Shaping a minibinder for the ribosomal silencing factor RsfS

The binder covers a patch of RsfS where a sheet bearing leucine and tryptophan side chains meets neighbouring loops and helical turns. Much of this surface is hydrophobic, with hydroxyl groups and acidic side chains offering polar footholds. RsfS, here from Bacillota, is a bacterial ribosomal silencing factor.

Target sequence: MENNREKIETILKACDEKKAYSFSVIDISNISTIADYFIICSVNNERQGEAVADEIINKMSKIGVKLIHKEGYQTKRWILLDYGFAVVHIFHKDERYVYDLEKLWSEGTDIDVEDYGIENWN

Starting binder sequence: SPERMRELIEEMEEVGAQPVDPDDDALPQELIGLFLEAEEDVKEGILTEEEMAEIKRAFLRILPRMQENARKEQERRERERQ

Predicted starting complex, target first:
């Protein structure tokens, strides 16, 4: 296994520093090749979402992990960052549960984000 | 094959263009199903890894669009109830 723990910790810490919340990490590697993990968080507004995305990109670049693809930068209400091993989902709070991504991928395994040293709140 | 890739992407675009029901996840489930079909085609050698990457990009583009449409429909229904 690659050192996905460091990569996930880096992503979560970037999110936490920008005050994102309601973190969810789902191991979907048994379900689909789209990624090994979905990393999901909520923000209160579009500027915060962009700031979270930019901080993730910055910190991941500093550990040598390049972004493959991004979506949602125009509306900023659901920003997706594709890192291959994971897809990061940054939701405006009002978009987070419209289709409820966690339910769509419910056969995945939830991972307790506090295992990465991040306090999770709603 | 390029033909199989284009067929799958076209089907995904058609699903993504349908009117959405925010109370029913049938359309996003259908989109996921098409993505899983593509994964099987890769295992069977019908699609290359490069073709699969294009299908993934389409999936990640279409799904948020479907959710935005669902949110707009949800807001429309709320206005009509008033």
């Amino acid at each position: 296994m690659e050192n996905n723990r460091e990569k996930i910790e880096t992503i979560l810490k970037a999110c936490d520093e920008k005050k994102a919340y309601s973190f969810s990490v789902i191991d979907i590697s048994n379900i689909s090749t789209i990624a090994d993990y979905f990393i999901i968080c909520s923000v209160n507004n579009e500027r915060q979402g962009e700031a979270v995305a930019d901080e993730i990109i910055n910190k991941m670049s500093k550990i040598g992990v390049k972004l493959i693809h991004k979506e949602g930068y125009q509306t900023k209400r659901w920003i997706l960052l594709d890192y291959g091993f994971a897809v990061v989902h940054i939701f405006h709070k009002d978009e987070r549960y419209v289709y409820d991504l966690e339910k769509l991928w419910s056969e995945g395994t939830d991972i307790d984000v506090e295992d990465y040293g991040i306090e999770n709140w709603n | 094959s390029p033909e199989r890739m284009r067929e799958l992407i076209e089907e995904m675009e058609e699903v993504g263009a349908q009117p959405v029901d925010p109370d029913d996840d049938a359309l996003p489930q259908e989109l996921i199903g098409l993505f899983l079909e593509a994964e099987e085609d890769v295992k069977e050698g019908i699609l290359t890894e490069e073709e699969m990457a294009e299908i993934k990009r389409a999936f990640l583009r279409i799904l948020p669009r479907m959710q935005e449409n669902a949110r707009k429909e949800q807001e429309r229904r709320e206005r009509e109830r008033q």

Every structure here is a prediction and every binding outcome is inferred from those predictions, with nothing measured.

The 82-residue binder meets the target with its second and third helices. The second lies against target residues Ser32 to Ile34, Tyr99, Leu104 and Trp105, while the third crosses target Asp82, Leu80 and Trp78 toward Glu95. Each mutant is made from, and compared with, the best design so far, called the template. Swaps always refer to the binder.

Would Glu39Pro strengthen the binder's grip on the target? No, the predicted grip is far weaker. Binder Glu39, on the second helix, hydrogen bonds to Ser32 and Thr33 in a target loop, whereas proline only grazes them. Losing those bonds probably hurts, and proline may also distort the helix.

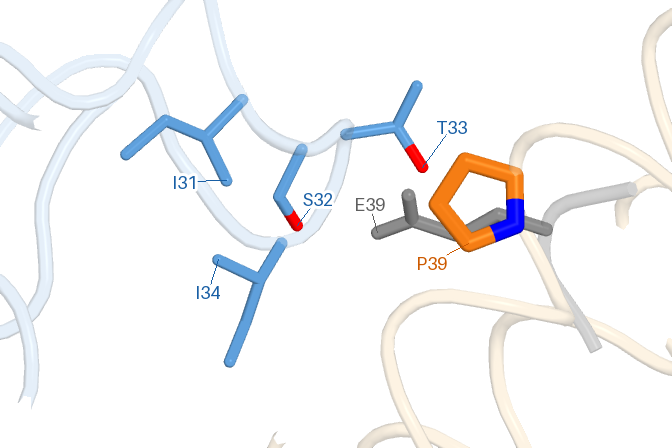
Glu39Pro beside target Ile31 to Ile34, with the old side chain in gray, the new one in orange and target residues in blue. Only one of the repeated predictions is pictured each time, with dashes for its possible hydrogen bonds; only those that persist from model to model count as bonds in the text.

Would the mutant with Glu39Leu and Arg71Trp be a stronger or a weaker candidate? Far weaker, the prediction suggests. Leucine cannot make glutamate's side-chain hydrogen bonds, and tryptophan cannot replace the salt bridge from binder Arg71, on the third helix, to target Glu95. No reliable bound arrangement emerges, so these explanations rest on chemistry alone.

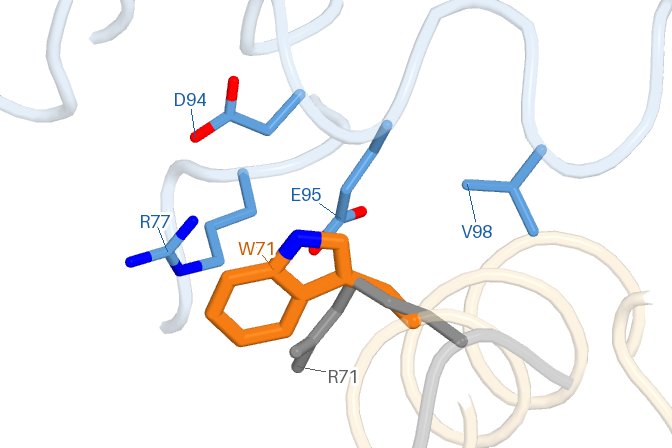
Arg71Trp with target Arg77, Asp94, Glu95 and Val98.

Is Lys56Glu with Ala70Val something I'd regret ordering? Probably, as predicted binding gets worse. On the third helix, Lys56 forms a salt bridge with target Asp82, and Ala70 rests against target Tyr99. The mutant sits differently, with Glu56 hydrogen bonding to target Ser32 and Val70 just brushing target Tyr97. Reversing the charge near Asp82 may drive the shift, though the bulkier valine could contribute.

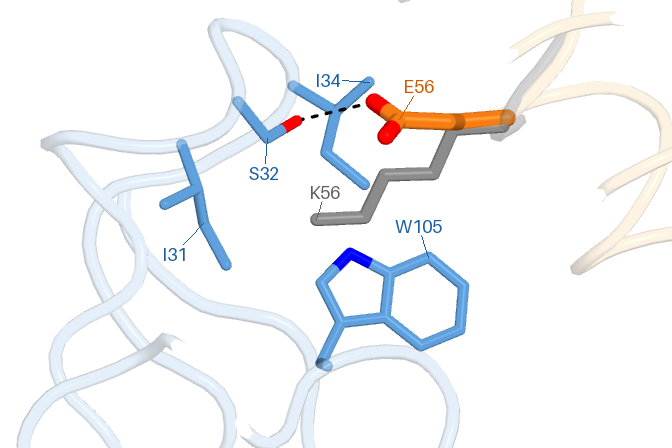
Lys56Glu near target Ser32, Ile34 and Trp105, with the old binder laid onto the new pose.

Had it carried Leu63Ile and Gln67Lys, would the binder hold on more firmly? No, it is expected to hold far less firmly. Both original third-helix residues touch target Trp78, and neither replacement does. Ile63 finds no lasting partner, while Lys67 lies against target Phe91 and Tyr99 and hydrogen bonds to the nearby target backbone. Those bonds apparently cannot make up for uncovering the tryptophan.

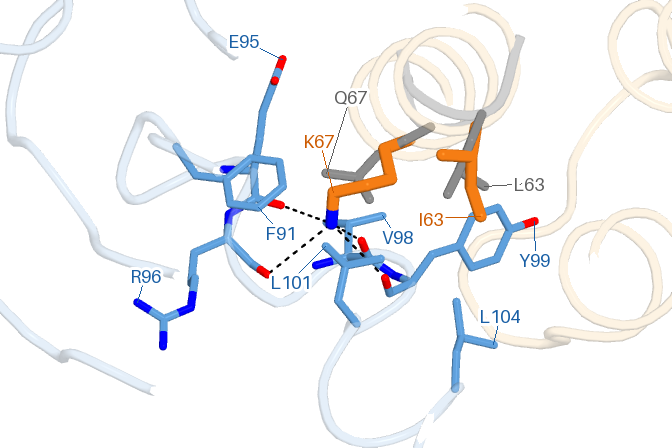
Gln67Lys and Leu63Ile with target residues including Phe91, Glu95, Tyr99 and Leu104.

Would Leu36Ser with Glu39Tyr tighten the grip? No, the modelled grip weakens. Binder Leu36, on the second helix, lightly touches target Ile31 and Ser32, and serine gives up even that. Binder Tyr39 leans on target Thr33 without glutamate's hydrogen bonds, so the pair seems to leave this loop less well held.

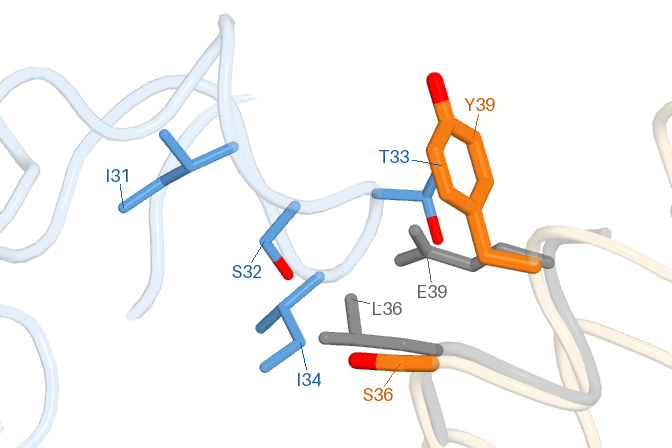
Glu39Tyr and Leu36Ser beside target Ile31, Ser32, Thr33 and Ile34.

Would Glu39Ser with Lys56Asn make a stronger or a weaker candidate? A far weaker one, by prediction. Binder Ser39 scarcely reaches the target loop, and Asn56 keeps a hydrogen bond to target Asp82 in place of the salt bridge. New contacts elsewhere, such as binder Phe35 against target Trp105, do not rescue it. Polarity alone may be a poor substitute for reach and charge.

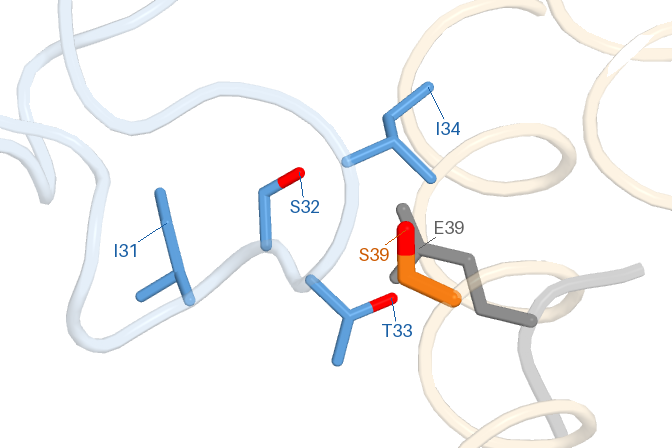
Glu39Ser beside target Ile31 to Ile34.

Would I regret ordering Leu36Phe? No, predicted binding improves. The phenylalanine only skims target Ile31 and Ser32, as leucine does, so its own contacts do not explain the gain. Elsewhere, binder Asp25 meets target Tyr99 and the backbone of binder Glu68 hydrogen bonds to target Glu95, which may reflect a small resettling of the helices. Phe36 joins the template.

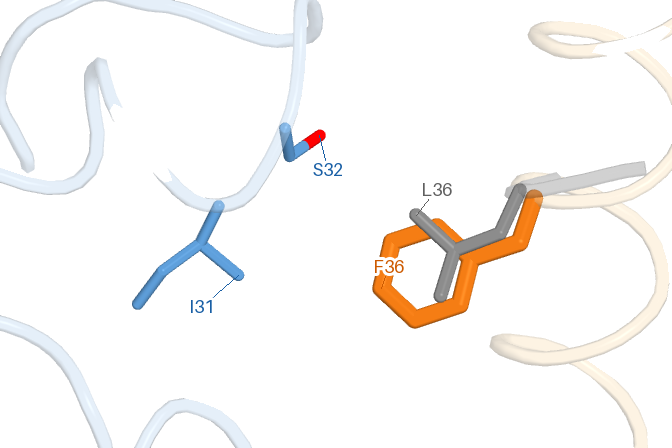
Leu36Phe beside target Ile31 and Ser32.

With Asp21Glu and Gln67Glu, would the binder hold the target more firmly? Yes, more firmly in the prediction. Binder position 21, in a loop, loses its backbone hydrogen bond to target Tyr99. Binder Glu67 keeps glutamine's packing against target Trp78, Val98 and Tyr99, but brings a negative charge near target Glu95. Neither change looks helpful locally, so the benefit may come from binder Leu63 and Met66 newly settling against target Tyr99. Both swaps are carried forward.

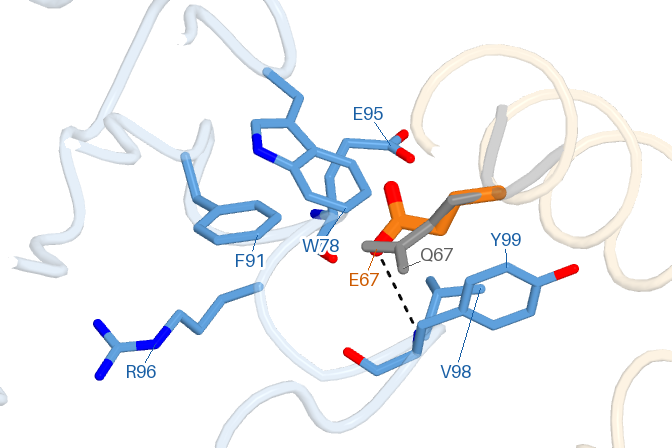
Gln67Glu with target residues including Trp78, Glu95, Val98 and Tyr99.

Would Glu39Arg with Arg71Ala strengthen binding? No, computed binding is far weaker, and the binder cannot be placed with confidence. Arginine puts a positive hydrogen-bond donor where glutamate accepts bonds from target Ser32 and Thr33, and alanine removes the long side chain that lies against target Glu95 and Val98. Either change could be responsible.

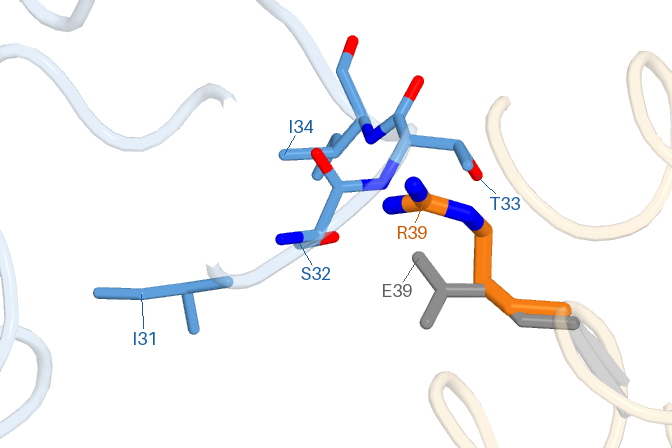
Glu39Arg near target Ile31 to Ile34, with the mutant laid onto the earlier design's pose.

Would the reversal Glu67Gln give a stronger or a weaker candidate? Neither, as the two are predicted to be about equivalent. Glutamine covers the same target Trp78, Val98 and Tyr99, and hydrogen bonds to target Glu95 instead of presenting a like charge. This suggests that charge matters little here, and that the earlier gain owes more to Asp21Glu. The template keeps Glu67.

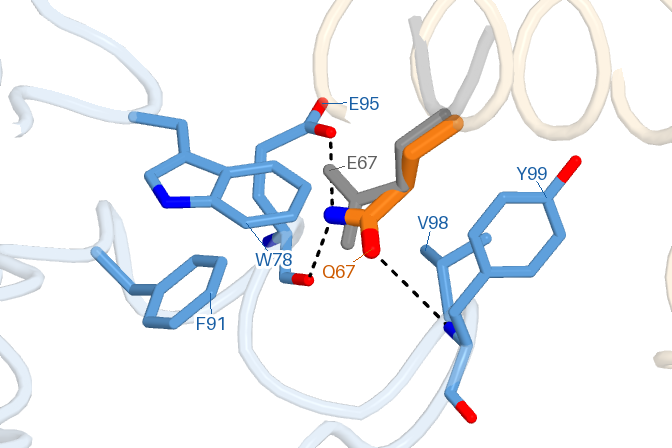
Glu67Gln with target Trp78, Phe91, Glu95, Val98 and Tyr99.

Is Phe35Ala with Arg61Glu an order I'd regret? Probably, since predicted binding gets much worse. Phe35, on the binder's second helix, presses against target Ile34, which alanine hardly reaches. On the third helix, Glu61 still touches target Glu71 but now sets acid beside acid. Lost hydrophobic cover and charge repulsion are both plausible causes.

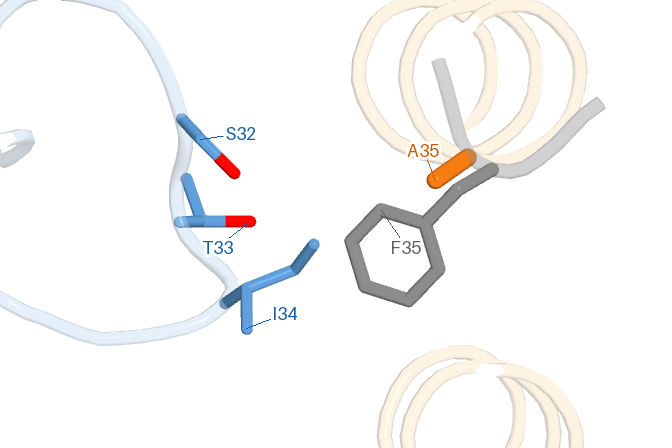
Phe35Ala beside target Ser32, Thr33 and Ile34.

Had the swap been Phe35Pro alone, would the binder hold on more firmly? No, far less firmly according to the prediction, which finds no dependable placement. Proline removes the aromatic ring that covers target Ile34 and lacks the backbone hydrogen a helix needs, so both packing and fold may suffer.

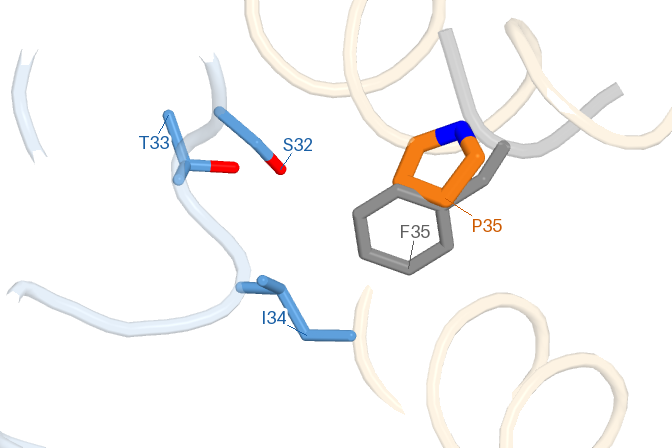
Phe35Pro near target Ser32, Thr33 and Ile34, with the mutant laid onto the earlier design's pose.

Would Phe35Trp with Pro64Met improve the grip? No, the predicted grip is much weaker. Binder Trp35 still meets target Ile34 and adds a hydrogen bond to target Ser32. Met64, on the third helix, keeps proline's contacts with target Trp78 and Leu80 and also reaches target Glu71. These contacts do not explain the drop, although binder Leu63 leaves target Trp78 and binder Arg57 loses a hydrogen bond to target His69, hinting that added bulk disturbs the fit.

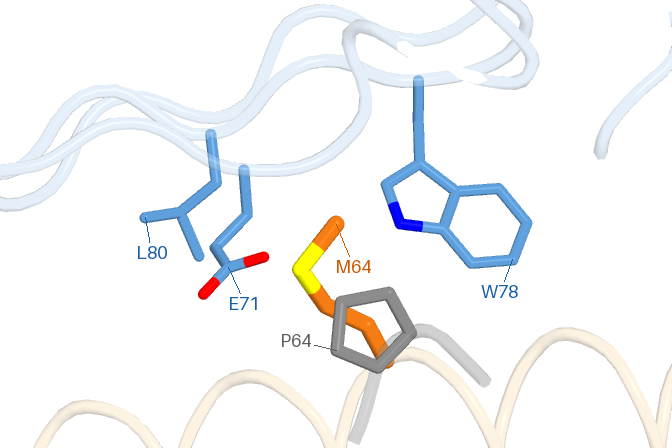
Pro64Met with target Glu71, Trp78 and Leu80.

Would the mutant with Phe59Ile and Arg71His be a stronger or a weaker binder? Far weaker, as modelled. Phe59, on the third helix, spans target Ile34 and Trp105, while isoleucine makes only glancing contact with Ile34. Binder His71 hydrogen bonds to target Glu95 and touches target Arg77, but leaves target Val98. The missing phenyl ring is a likely cost, though its effect cannot be separated from the other swap.

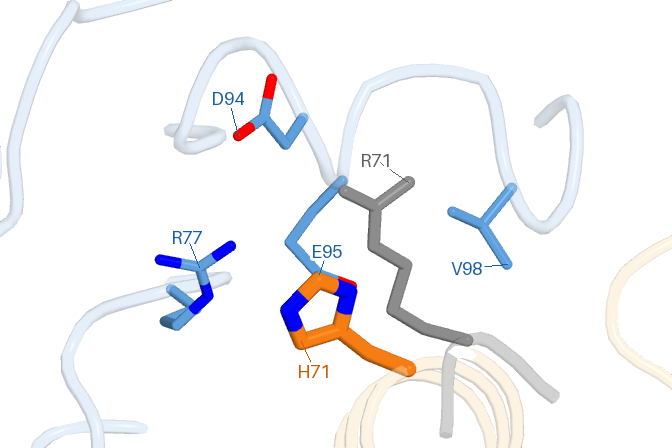
Arg71His with target Arg77, Asp94, Glu95 and Val98.

Would I be sorry to have ordered Glu67Asp? Probably, because computed binding gets worse. Aspartate keeps the charge and still touches target Trp78 and Tyr99, but no longer reaches target Val98. Binder Asp25 and Pro28 also come away from target Leu104. Since glutamate and glutamine serve about equally, the shorter side chain is the likely problem.

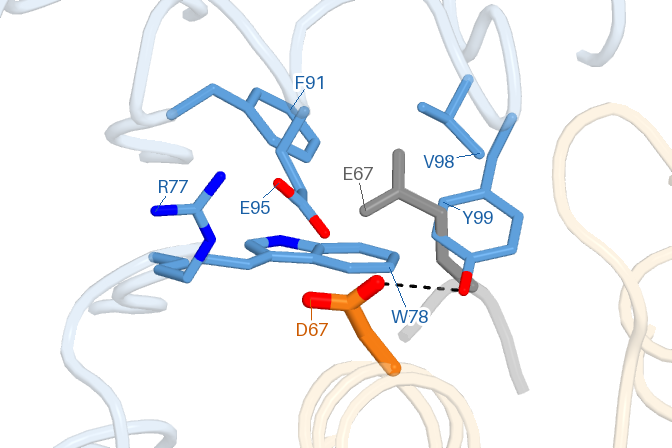
Glu67Asp with target residues including Trp78, Glu95, Val98 and Tyr99.

Given Asp25Tyr and Glu39Thr, would the binder hold more firmly? No, its predicted hold is far looser. On the second helix, Tyr25 keeps aspartate's contact with target Leu104, adds target Tyr99 and Lys103, and hydrogen bonds to the backbone of target Asp100. Binder Thr39, however, only brushes target Thr33. The lost loop hydrogen bonds may outweigh anything the tyrosine adds.

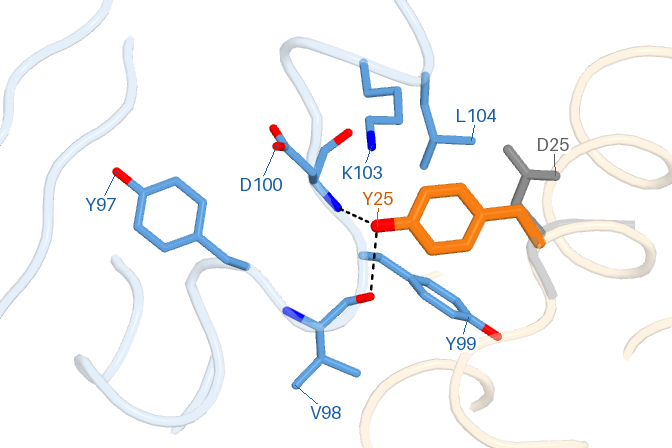
Asp25Tyr with target residues including Tyr99, Asp100, Lys103 and Leu104.

Would Arg61Leu with Pro64Leu strengthen the grip? No, it is predicted to weaken it greatly. Binder Leu61 nearly loses arginine's contact with target Glu71. Binder Leu64 touches target Glu71 and Trp78 but gives up target Leu80, and binder Leu63 parts from target Tyr99. Extra hydrophobicity seems of little use when the shapes fit less well.

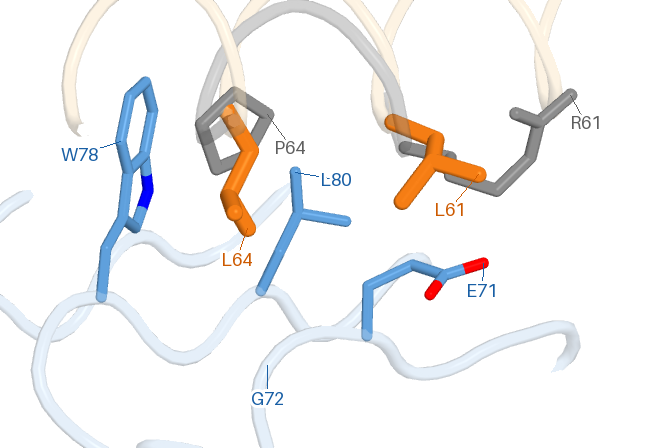
Pro64Leu and Arg61Leu with target Glu71, Gly72, Trp78 and Leu80.

Would Leu60Trp with Pro64Met make a stronger or a weaker candidate? Stronger, the prediction suggests. Leu60, on the third helix, touches target Leu80 and Asp82, whereas tryptophan spreads across a largely hydrophobic pocket of target Ile34, Phe38, Leu80, Val87, His89 and Trp105. Binder Met64 again adds target Glu71 to its contacts with Trp78 and Leu80. Filling the pocket is a plausible explanation, but neither swap is tested alone, so the credit belongs to the pair. Both enter the template.

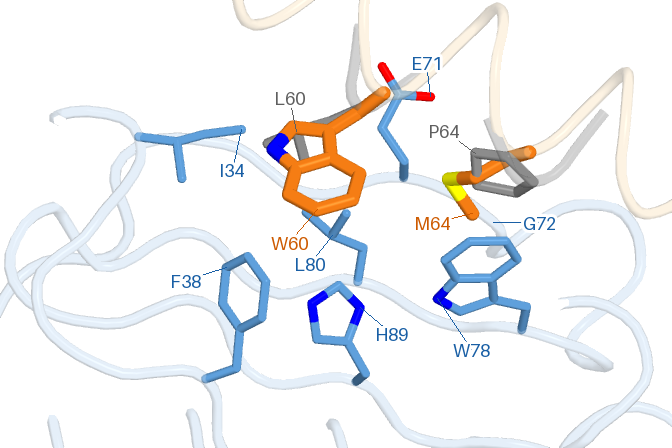
Leu60Trp and Pro64Met with target residues including Ile34, Phe38, Trp78, Leu80 and His89.

The best design overall carries Asp21Glu, Leu36Phe, Leu60Trp, Pro64Met and Gln67Glu. It is predicted to bind far better than the starting binder, with a confidently modelled interface.

Final binder sequence: SPERMRELIEEMEEVGAQPVEPDDDALPQELIGLFFEAEEDVKEGILTEEEMAEIKRAFWRILMRMEENARKEQERRERERQ

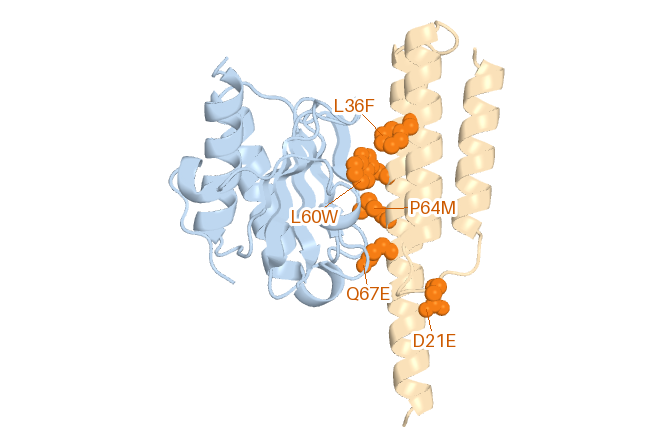
The whole final complex, with the target in pale blue, the binder in pale orange and the side chains that differ from the start as orange spheres.

What, then, does RsfS want from a binder? The predictions favor a hydrophobic centre, with binder Phe35 and Phe59 against target Ile34, and Trp60 paired with Met64 over the target sheet. Binder Leu63 and either glutamate or glutamine at 67 cover target Trp78 and Tyr99. Phenylalanine at binder position 36 is also favored, as apparently is glutamate at 21, though their direct contacts do not say why.

Around that centre, the predictions favor long, charged side chains: binder Glu39 for the hydrogen bonds with target Ser32 and Thr33, Lys56 opposite target Asp82, and Arg71 opposite target Glu95. Every mutant that replaces one of these fares worse, although most carry a second swap. The predictions argue against proline at binder positions 35 and 39 and against shortening 67 to aspartate. More tentatively, since the evidence comes from paired swaps, they also discourage resizing Phe35 or Phe59 and replacing Arg61 or Leu63.